# Reading an antibody interface on UPF0102 protein KBB85_00630

The target is UPF0102 protein KBB85_00630 from the Patescibacteria group. Every structure and every binding outcome here is computed from modeled complexes, not measured.

Target sequence: MKSGSQKPKNKPKDRRRIEAGRLGEEEAAAFLITQGFRVVAKNWRCRLGEIDLIIKKDQEIRFVEVKFRKTHSFGYPEASVTRKKLSHLQAAAEIWLRQQLIIPPRYQFDVVAISLLTPQTPLQIEWIQGV

The binder is an antibody Fv with a heavy chain (H:) and a light chain (L:), each numbered sequentially from its first residue.

Starting design: VH: QVQLQQWGAGLLKPSETLSLTCGVYGESVSNHAWSWVRQPPGKRLEWIGEIIPGASTNYHPSLKSRVTISLDMSKNQFSLNLTSVTAADTAVYFCARLYLYPRGVLDPWGQGTLVTVSS VL: DIQMTQSPSFVSASVGDRVTITCRASQGISKYLAWYQQKPGKAPKLVIFAASNLHSGVPSRFSGSGSGTEFTLTISSLQPEDFATYYCQHRNSYISFGQGTKLEIK

Computed backbone of the complex, before any changes:
């Protein structure tokens, strides 16, 4: 992913967050592909919410929330997803499920947290399966 | 119900660029994957490629160097560009919605556009 | 990638006949095969997905079976509107179609 355009007057805080979120989602997707998954949808939206990634492996579906962390931290996973956010993710997932030709027999909700600790270190990725 | 309607120029000369657009009605283009398929006269269906909004494109290897599939979220459309056409590119071209789960099927399809490349 | 081969290439049959069309995959594809019907000058229509699931609005005289590498589409009693070309399809790295089976009226 390339850096943003050189033409915009000011980079609003919203644009910076959107671009950082999108880059985090690209890194999350790339990681999950190395784990044998394929992407089914990205930034899927409905009236009840949004799903950052929907991925598949065989007949299994994972609904993935992607979190991008700016700070240096260990053991970050549970603090990054609230109960309300999970409820909205579950509601959106039910709508997606009803739109499919075949209802997946197995699905679950995952979180992928991505951290940039320093410019010299590789991205840290934490995959919490089954939230 | 989702409906697909396609348009674009149907008569080309060799070396020109084929450009087709598919309008999506009844749902957001951002919520599904999309595909282009072509059918030369009297021959089998040939898959060209697909696009997953916000993620990736995937093209048939024989066409990869000449093909681009793009989305226009604001117009709720997706498009096909195929450069440097020859007579071998004469075909009916179809757009289609792609269900990726579990393995991929196409439904519905656009009405088709005959593209003829003069010899 | 995976190649799909259909047989026969042509079927000549009468209204009321039972017809079976075969599709063979070059590698095992589990049950993940689709069947499409295409009439002259028209776009294909999905008939069967995942080998045996009938798509919405498709008459019950259509059925599909098979798994692994061998698949069949069966029409139990042909109607005039069933004369068309039928294609099988699988998606692996790329989408592949069979060469088609044309079903003609005898």
């Amino acid at each position: 992913m390339k850096s943003g355009s050189q033409k915009p007057k000011n980079k609003p805080k919203d644009r910076r967050r959107i671009e950082a979120g999108r880059l985090g989602e690209e890194e999350a997707a790339a990681f999950l592909i190395t784990q044998g998954f394929r992407v089914v949808a990205k930034n899927w939206r409905c009236r009840l919410g949004e799903i950052d990634l929907i991925i598949k492996k065989d007949q299994e579906i994972r609904f993935v929330e992607v979190k991008f962390r700016k700070t240096h931290s260990f053991g970050y996973p549970e603090a990054s997803v609230t109960r309300k956010k999970l409820s909205h993710l579950q509601a959106a997932a039910e709508i997606w499920l009803r739109q499919q030709l075949i209802i997946p027999p197995r699905y679950q909700f995952d979180v992928v947290a991505i951290s940039l600790l320093t410019p010299q270190t590789p991205l840290q990725i934490e995959w919490i399966q089954g939230v | 119900q989702v409906q697909l309607q396609q348009w674009g120029a149907g008569l080309l000369k060799p070396s020109e660029t084929l450009s087709l657009t598919c309008g999506v009605y009844g749902e957001s283009v951002s919520n599904h994957a999309w595909s282009w398929v072509r059918q030369p006269p009297g021959k089998r269906l040939e898959w060209i490629g697909e696009i997953i909004p916000g993620a990736s494109t995937n093209y048939h290897p024989s066409l990869k160097s000449r093909v681009t599939i793009s989305l226009d979220m604001s117009k709720n459309q997706f498009s096909l560009n195929l450069t440097s056409v020859t007579a071998a590119d004469t075909a009916v071209y179809f757009c289609a919605r792609l269900y990726l789960y579990p393995r991929g099927v196409l439904d519905p399809w656009g009405q088709g556009t005959l593209v003829t490349v003069s010899s | 990638d995976i190649q799909m081969t259909q047989s026969p290439s042509f079927v000549s049959a009468s209204v009321g006949d039972r017809v079976t069309i075969t599709c063979r995959a070059s590698q095992g594809i589990s049950k993940y095969l689709a069947w499409y019907q295409q009439k002259p000058g028209k776009a294909p229509k999905l008939v069967i997905f995942a080998a045996s699931n009938l798509h919405s609005g498709v008459p019950s005289r259509f059925s599909g079976s098979g798994s692994g590498t061998e698949f069949t589409l069966t029409i139990s009693s042909l109607q005039p509107e069933d004369f068309a070309t039928y294609y099988c399809q699988h998606r692996n790295s790329y989408i592949s179609f069979g060469q088609g089976t044309k079903l003609e009226i005898k």

The starting design sits on target strands around Arg38–Trp44 and Lys56–Ile61, and on the loop Gln100–Pro105. This surface mixes basic residues (Arg38, Lys42, Lys56) with greasy ones (Val40, Leu101, Ile102). CDR-H3 supplies the center: H:Tyr99 packs on target Leu101, H:Leu100 on Val40, and H:Tyr101 on a pocket-like group including Ile61 and Pro104, while its side chain hydrogen-bonds to the backbone of Gln59. On the light chain, L:Phe49 covers Leu101 and Ile102, and L:Arg91 lies near Arg38 and Lys56, which carry the same charge.

## H:Arg103Tyr, L:Phe49Gly, L:Asn92Gly

H:Arg103 lies at the edge of CDR-H3, near target Lys56 and Asp58. L:Phe49, a framework residue, packs on Leu101 and Ile102, and the backbone of L:Asn92 in CDR-L3 hydrogen-bonds to Arg38. What happens when all three change?

Predicted affinity is far lower, and the parent sequence stays as it was. The model no longer settles on a placement, so there are no new contacts to read. Glycine has no side chain to replace the greasy surface of L:Phe49, which may contribute, but the three substitutions cannot be separated.

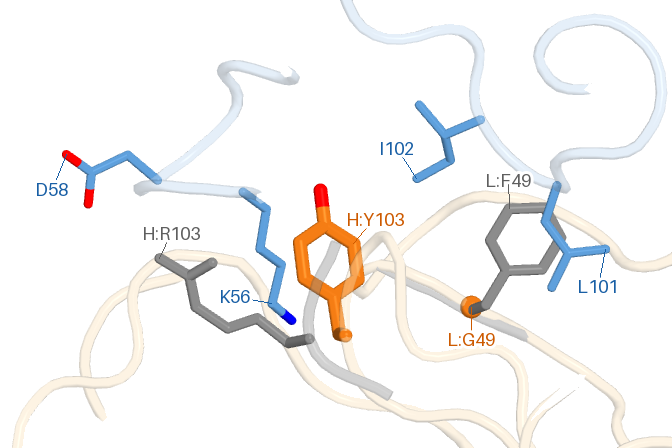
H:Arg103Tyr and L:Phe49Gly laid onto the earlier pose, with old side chains gray, new ones orange, and target Lys56, Asp58, Leu101 and Ile102 blue. In every panel, a dashed line is a polar contact in that particular model; the text follows the consensus of the predictions, so the two can differ.

## H:Pro53Val

H:Pro53, in CDR-H2, makes only slight contact with target Lys42. Can valine, also nonpolar, take its place?

This design ranks far worse than the parent sequence, which is kept. The predicted placement is lost. The slight contact at Lys42 does not explain so large a drop.

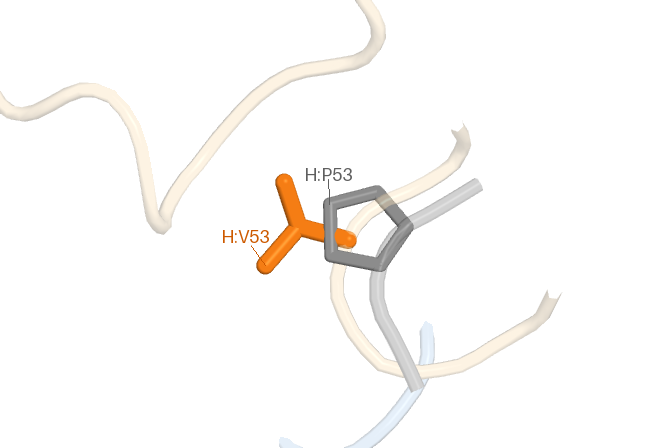
Close-up of H:Pro53Val, with no target residue near enough to be drawn.

## H:Pro53Gly, H:Leu100Val

Now glycine is placed at H:Pro53, and H:Leu100 is shortened to valine. H:Leu100 packs on target Val40, and its backbone hydrogen-bonds to Lys56. How does the pair fare?

The pair is predicted to be strongly harmful, again without a dependable pose, and the parent sequence is unchanged. Valine is smaller than leucine and may fill less of the space against Val40, but the change at H:Pro53 could be equally responsible.

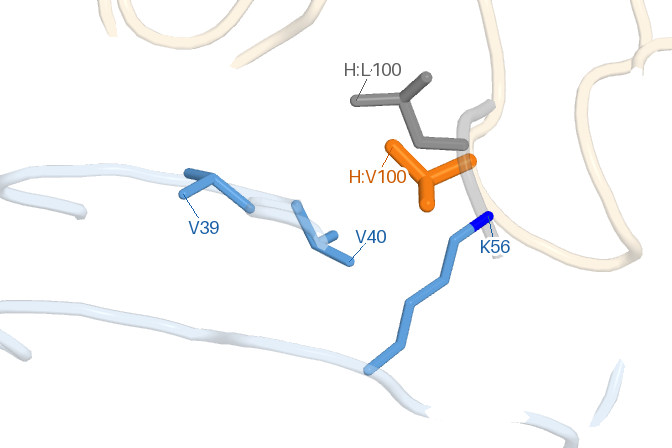
H:Leu100Val laid onto the earlier pose, near target Val39, Val40 and Lys56.

## H:Asn31Leu, H:Tyr101Phe

H:Asn31, in CDR-H1, packs on target Trp44, and its side chain hydrogen-bonds to the backbone of Arg45. H:Tyr101 does the same kind of double duty at Gln59. What if both keep their bulk but become nonpolar?

Predicted binding is greatly reduced, and the parent sequence carries on. Neither new side chain can form a hydrogen bond, a plausible reason the model loses its footing. The design does not show which loss matters more.

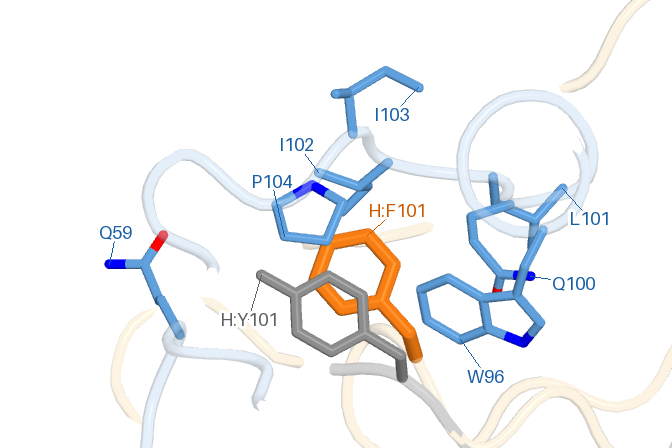
H:Tyr101Phe laid onto the earlier pose, among target residues including Gln59, Ile102 and Pro104.

## H:Ala55Gln

H:Ala55, in CDR-H2, packs its small side chain on target Lys42. Would a longer, polar glutamine reach further?

It ranks far worse than the parent sequence, which stays. No reliable pose remains. Glutamine's extra size may not fit where alanine did, though without a pose this is only an inference.

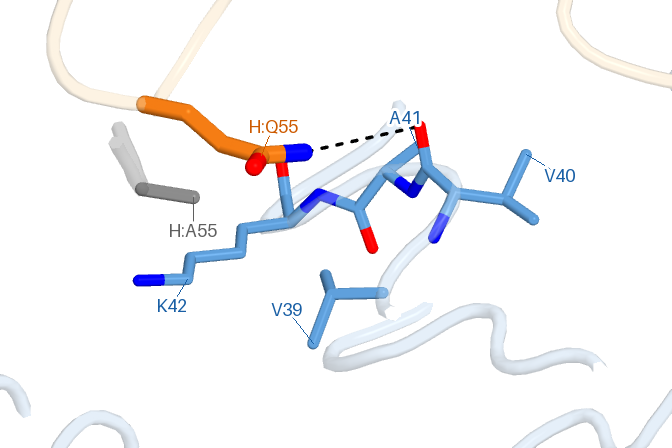
Close-up of H:Ala55Gln near target Val39, Val40, Ala41 and Lys42.

## L:Phe49Val

L:Phe49 packs on target Leu101 and Ile102. Does this site need an aromatic ring, or will a smaller greasy side chain do?

Predicted affinity is higher, and L:Val49 joins the parent sequence. Valine still packs on both Leu101 and Ile102. Nearby, L:Asn53 gains packing on Ile102 while H:Tyr101 gives up its own contact there. A compact nonpolar side chain seems to suit this greasy spot.

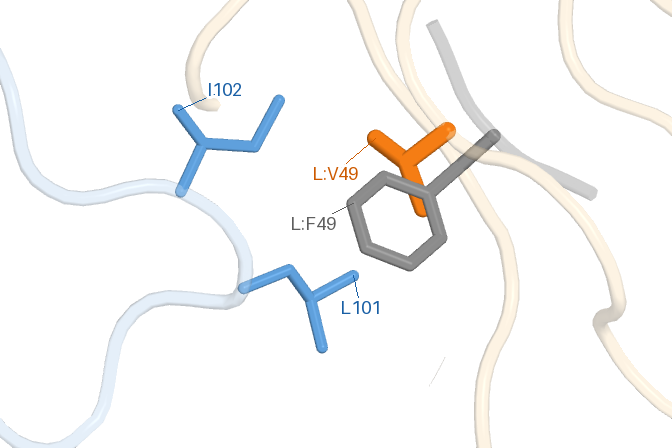
Close-up of L:Phe49Val with target Leu101 and Ile102.

## H:Tyr101Glu

H:Tyr101 stands near basic target residues, and its side chain hydrogen-bonds to the backbone of Gln59. Could a negative charge do better here?

The design is predicted to be far worse, so tyrosine stays in the parent sequence. Glutamate does form salt bridges with Arg38 and Lys56, but the pose shifts. H:Asn31 loses Trp44 and its bond to the Arg45 backbone, and H:Leu100 loses its backbone bond to Lys56. The new charge pairs apparently do not repay what is lost.

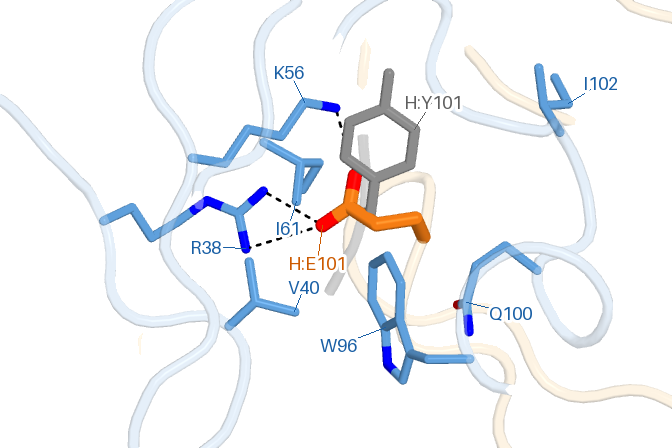
Close-up of H:Tyr101Glu with target residues including Arg38, Lys56 and Trp96.

## H:Gly54Leu, L:Arg91Glu

H:Gly54 in CDR-H2 lies beside target Lys42, and L:Arg91 in CDR-L3 sits close to Lys56, positive against positive. What follows from adding a side chain at the first and reversing the charge at the second?

This design ranks better, and both substitutions enter the parent sequence. H:Leu54 packs on Lys42 and Asn43, with a backbone hydrogen bond to Lys42. L:Glu91 lies near Arg38 and Lys56, where a negative charge should be more welcome than a positive one. The gain belongs to the pair, since neither was modeled alone.

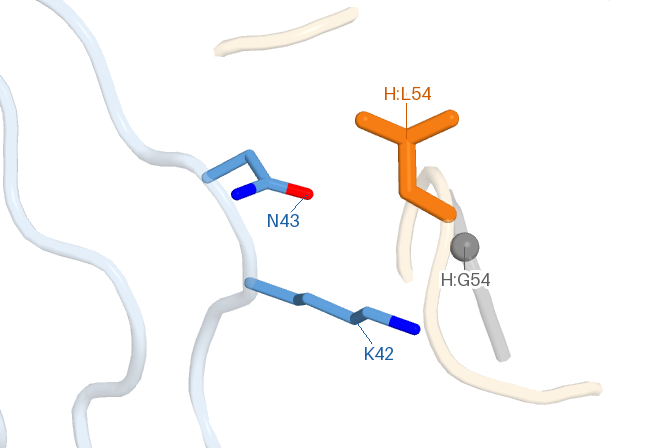
Close-up of H:Gly54Leu with target Lys42 and Asn43.

## H:Tyr101Ile

H:Tyr101 now packs on target Gln59, Ile61, Ile102 and Pro104, still hydrogen-bonded to the Gln59 backbone. Is greasiness alone enough at this position?

Predicted affinity is far lower, and the parent sequence keeps its tyrosine. Isoleucine holds Ile61 and Pro104 and adds Val40, Lys56 and Trp96, yet it cannot make the hydrogen bond. L:Tyr32 picks up a hydrogen bond to Gln59, but that does not rescue the prediction. Tyrosine's mix of ring and polar group seems hard to replace.

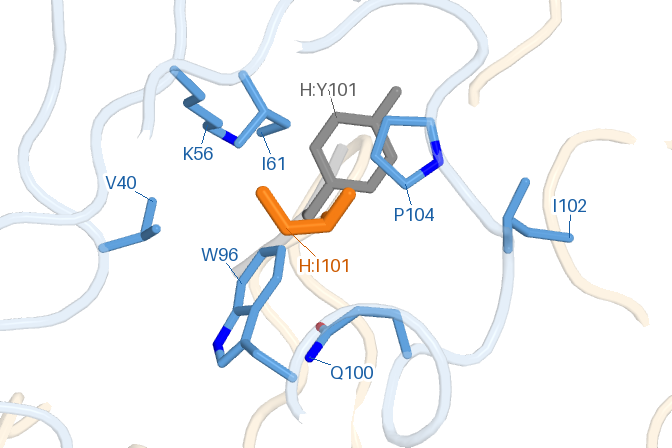
Close-up of H:Tyr101Ile with target residues including Val40, Ile61 and Pro104.

## H:Leu100Gly, H:Tyr101Lys

Two neighbors in CDR-H3 change together: H:Leu100, which packs on target Val40, and H:Tyr101. What do glycine and lysine do there?

Together they are predicted to be very harmful, and the parent sequence is retained. The model finds no trustworthy placement. Glycine strips away the greasy contact with Val40, which may be part of the cause, but this design cannot divide the blame.

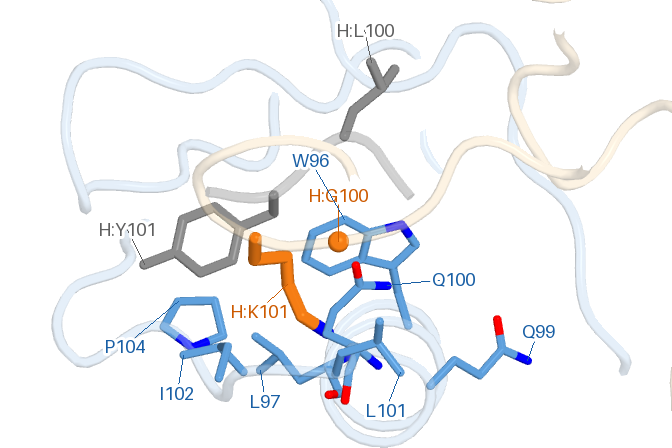
H:Leu100Gly and H:Tyr101Lys laid onto the earlier pose, near target residues including Gln100, Leu101 and Ile102.

## H:Ser28Arg, H:Ile52Thr, H:Leu54Asp

H:Ser28 has no steady contact with the target, H:Ile52 only brushes Val39, Val40 and Ala41, and H:Leu54 packs on Lys42 and Asn43. How does a more polar set compare?

Predicted binding is improved, and all three substitutions are carried forward. The pose shifts: H:Asp54 now packs on target Ile33 and Val39, while H:Ser30 gains hydrogen bonds to the Lys42 backbone through both its backbone and its side chain. H:Arg28 still touches nothing steadily, and H:Thr52 makes only slight contact. Some contacts disappear, including H:Ala55 on Lys42. The new bonds at H:Ser30 may explain the gain, but no single substitution can be credited.

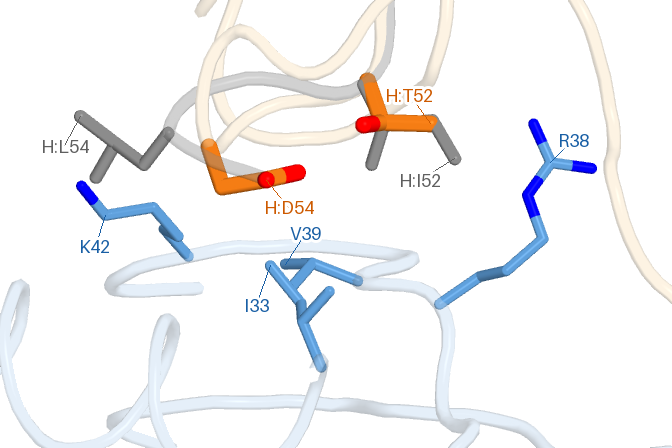
H:Ile52Thr and H:Leu54Asp, with the old binder laid onto the new pose, near target Ile33, Arg38, Val39 and Lys42.

## H:Tyr99Leu, H:Pro102Val, L:Tyr32Leu

H:Tyr99 packs on target Leu101. H:Pro102 packs on Ile102, with a backbone hydrogen bond to Lys56, and L:Tyr32 in CDR-L1 grazes Gln59. Will aliphatic side chains serve at all three?

The design ranks far worse than the parent sequence, which does not change. With no dependable pose, the contacts cannot say which substitution does the damage. The loss of two aromatic rings is one possibility.

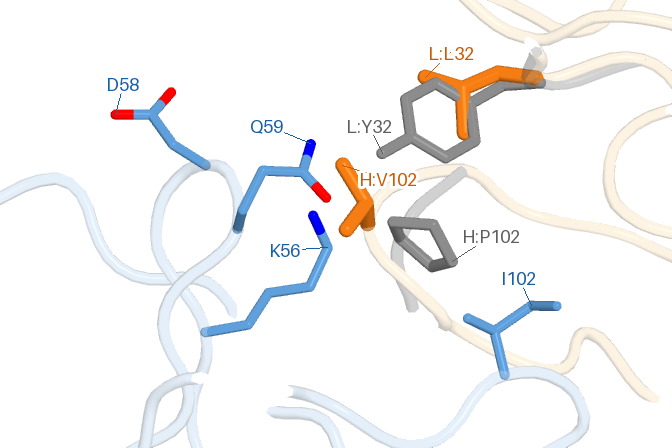
H:Pro102Val and L:Tyr32Leu laid onto the earlier pose, near target Lys56, Asp58, Gln59 and Ile102.

## H:Leu100Gly

Here the glycine is modeled alone. H:Leu100 packs on target Val40 and Lys56; how much rests on that side chain?

A great deal, by this prediction: affinity is far lower, and leucine stays in the parent sequence. Only one residue differs, so the drop can be assigned to it. Removing its nonpolar side chain from Val40 is the likely reason.

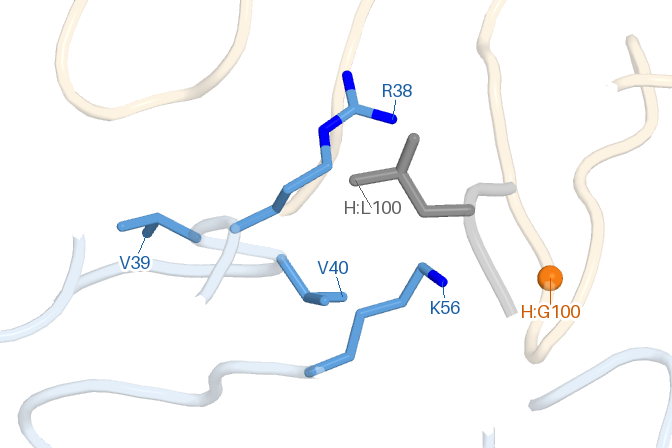
H:Leu100Gly laid onto the earlier pose, near target Arg38, Val39, Val40 and Lys56.

## H:Tyr99Ile, H:Leu100Trp

If losing bulk at H:Leu100 is one test, adding it is another. What does tryptophan do there, with isoleucine at H:Tyr99, the residue that packs on target Leu101?

Predicted binding is greatly reduced, and the parent sequence remains. The pose dissolves. Tryptophan may be too large for leucine's place, but the loss of the H:Tyr99 ring is an equally open explanation.

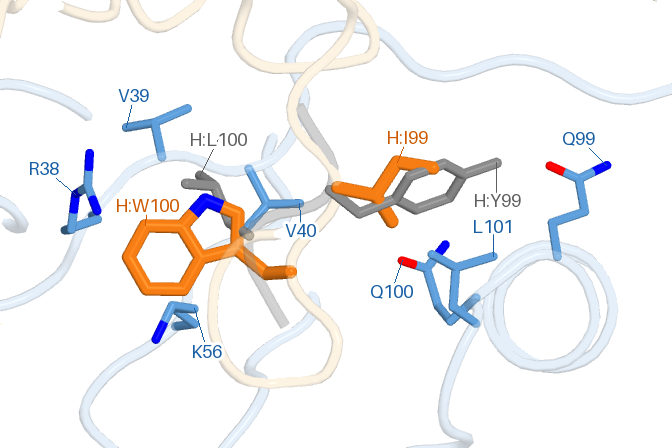
H:Tyr99Ile and H:Leu100Trp laid onto the earlier pose, near target residues including Val40, Lys56 and Leu101.

## H:Asn31Asp, H:Tyr101Gly

H:Asn31 packs on target Trp44, and H:Tyr101 on Gln59, Ile61 and Pro104. What if the first gains a negative charge and the second loses its side chain?

The combination is predicted to be far worse, leaving the parent sequence in place. Glycine can supply neither the packing nor the side-chain hydrogen bond of H:Tyr101, a likely contributor. The effect of H:Asn31Asp remains unknown.

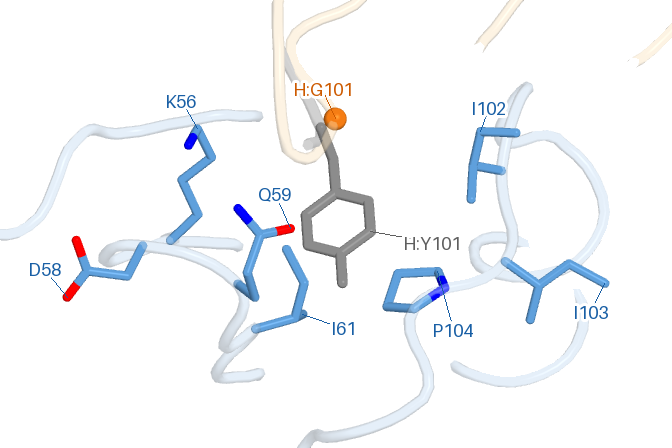
H:Tyr101Gly laid onto the earlier pose, near target residues including Gln59, Ile61 and Pro104.

## H:Asp54Leu, H:Tyr99Lys, L:Tyr32Val

Leucine returns at H:Asp54, which packs on target Ile33 and Val39. Alongside it, H:Tyr99 becomes lysine and L:Tyr32 becomes valine. Does the set hold?

It ranks far worse, and the parent sequence is kept. Lysine would put a charge where an aromatic ring meets greasy Leu101, which may be costly. Leucine at position 54 belonged to an earlier, improved parent, so it is not clearly the culprit.

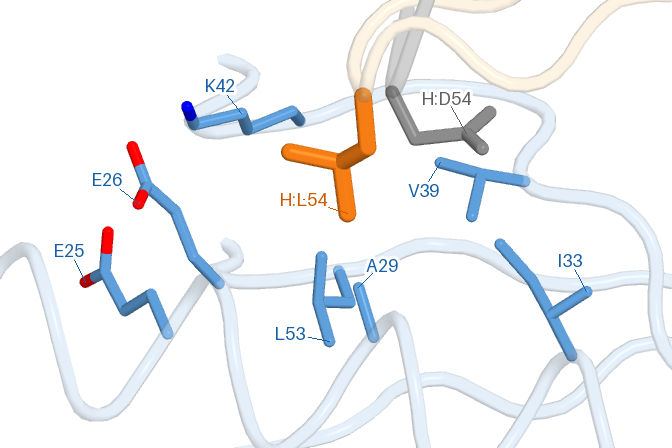
Close-up of H:Asp54Leu with target residues including Ile33, Val39 and Lys42.

## H:Ser30Asp, H:His32Ile, H:Thr52Leu

H:Ser30 hydrogen-bonds to the backbone of target Lys42. H:His32 and H:Thr52 make only slight contacts, near Val40 and near Arg38 and Val39. What do these three substitutions do to CDR-H1 and CDR-H2?

Predicted affinity is far lower, and the parent sequence stands. H:Asp30 loses the Lys42 bonds and merely nears Arg45. H:Asn31 loses Trp44, and H:Pro53 loses Val40 and Ala41; a regained backbone bond from H:Leu100 to Lys56 does not compensate. Losing the H:Ser30 bonds may matter, though the three changes are not separated.

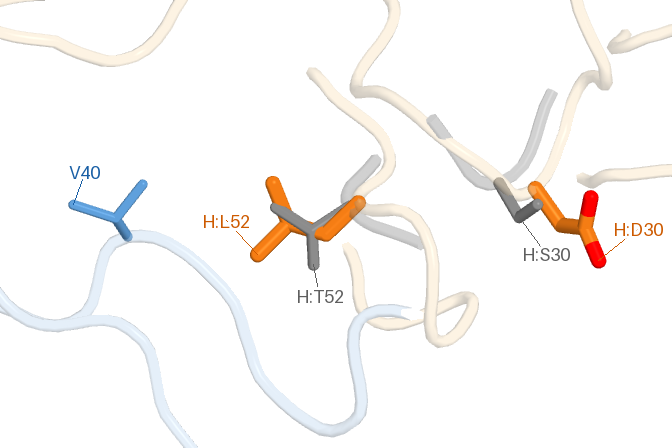
H:Ser30Asp and H:Thr52Leu, with the old binder laid onto the new pose, near target Val40.

## The best design

The best design overall is the one that introduced H:Arg28, H:Thr52 and H:Asp54, on top of L:Val49 and L:Glu91. It ranks far better than the starting design, and its modeled interface is confident. H:Glu50, never changed, and L:Glu91 both form salt bridges with target Arg38.

Final sequence: VH: QVQLQQWGAGLLKPSETLSLTCGVYGERVSNHAWSWVRQPPGKRLEWIGEITPDASTNYHPSLKSRVTISLDMSKNQFSLNLTSVTAADTAVYFCARLYLYPRGVLDPWGQGTLVTVSS VL: DIQMTQSPSFVSASVGDRVTITCRASQGISKYLAWYQQKPGKAPKLVIVAASNLHSGVPSRFSGSGSGTEFTLTISSLQPEDFATYYCQHENSYISFGQGTKLEIK

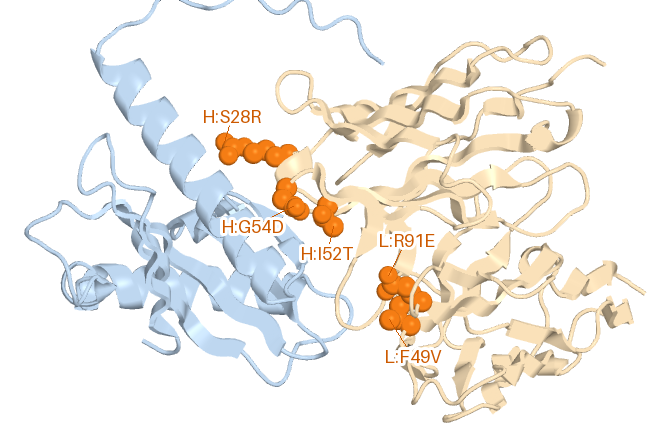
The whole final complex, with the target pale blue, the binder pale orange, and side chains that differ from the start as orange spheres.

## What this target wants from a binder

The predictions favor a CDR-H3 that is greasy but precise. Keep tyrosine at H:101: glutamate and isoleucine each fail there alone, and phenylalanine, lysine and glycine fail in combinations. It appears to need both packing and a side-chain hydrogen bond to the Gln59 backbone. Keep leucine at H:100 against Val40; glycine alone is very harmful, while valine and tryptophan were modeled only with other changes. H:Tyr99 on Leu101 and H:Pro102 on Ile102 are also best left alone, with less certainty, because their replacements always came in groups.

In CDR-H2, H:Pro53 does not tolerate valine, nor H:Ala55 glutamine. Position H:54 is more permissive, as leucine and then aspartate each arrived in an improved design. In CDR-H1, H:Ser30 and H:Asn31 deserve caution, since every design that changes them does far worse, always alongside other substitutions.

On the light chain, a compact nonpolar residue at L:49 suits Leu101 and Ile102. Near Arg38 and Lys56, a negative charge at L:91 looks preferable to a positive one, though that change came with another. Charge must still be placed with care: at H:101, glutamate wins salt bridges with the same two basic residues and is nonetheless predicted to bind far worse.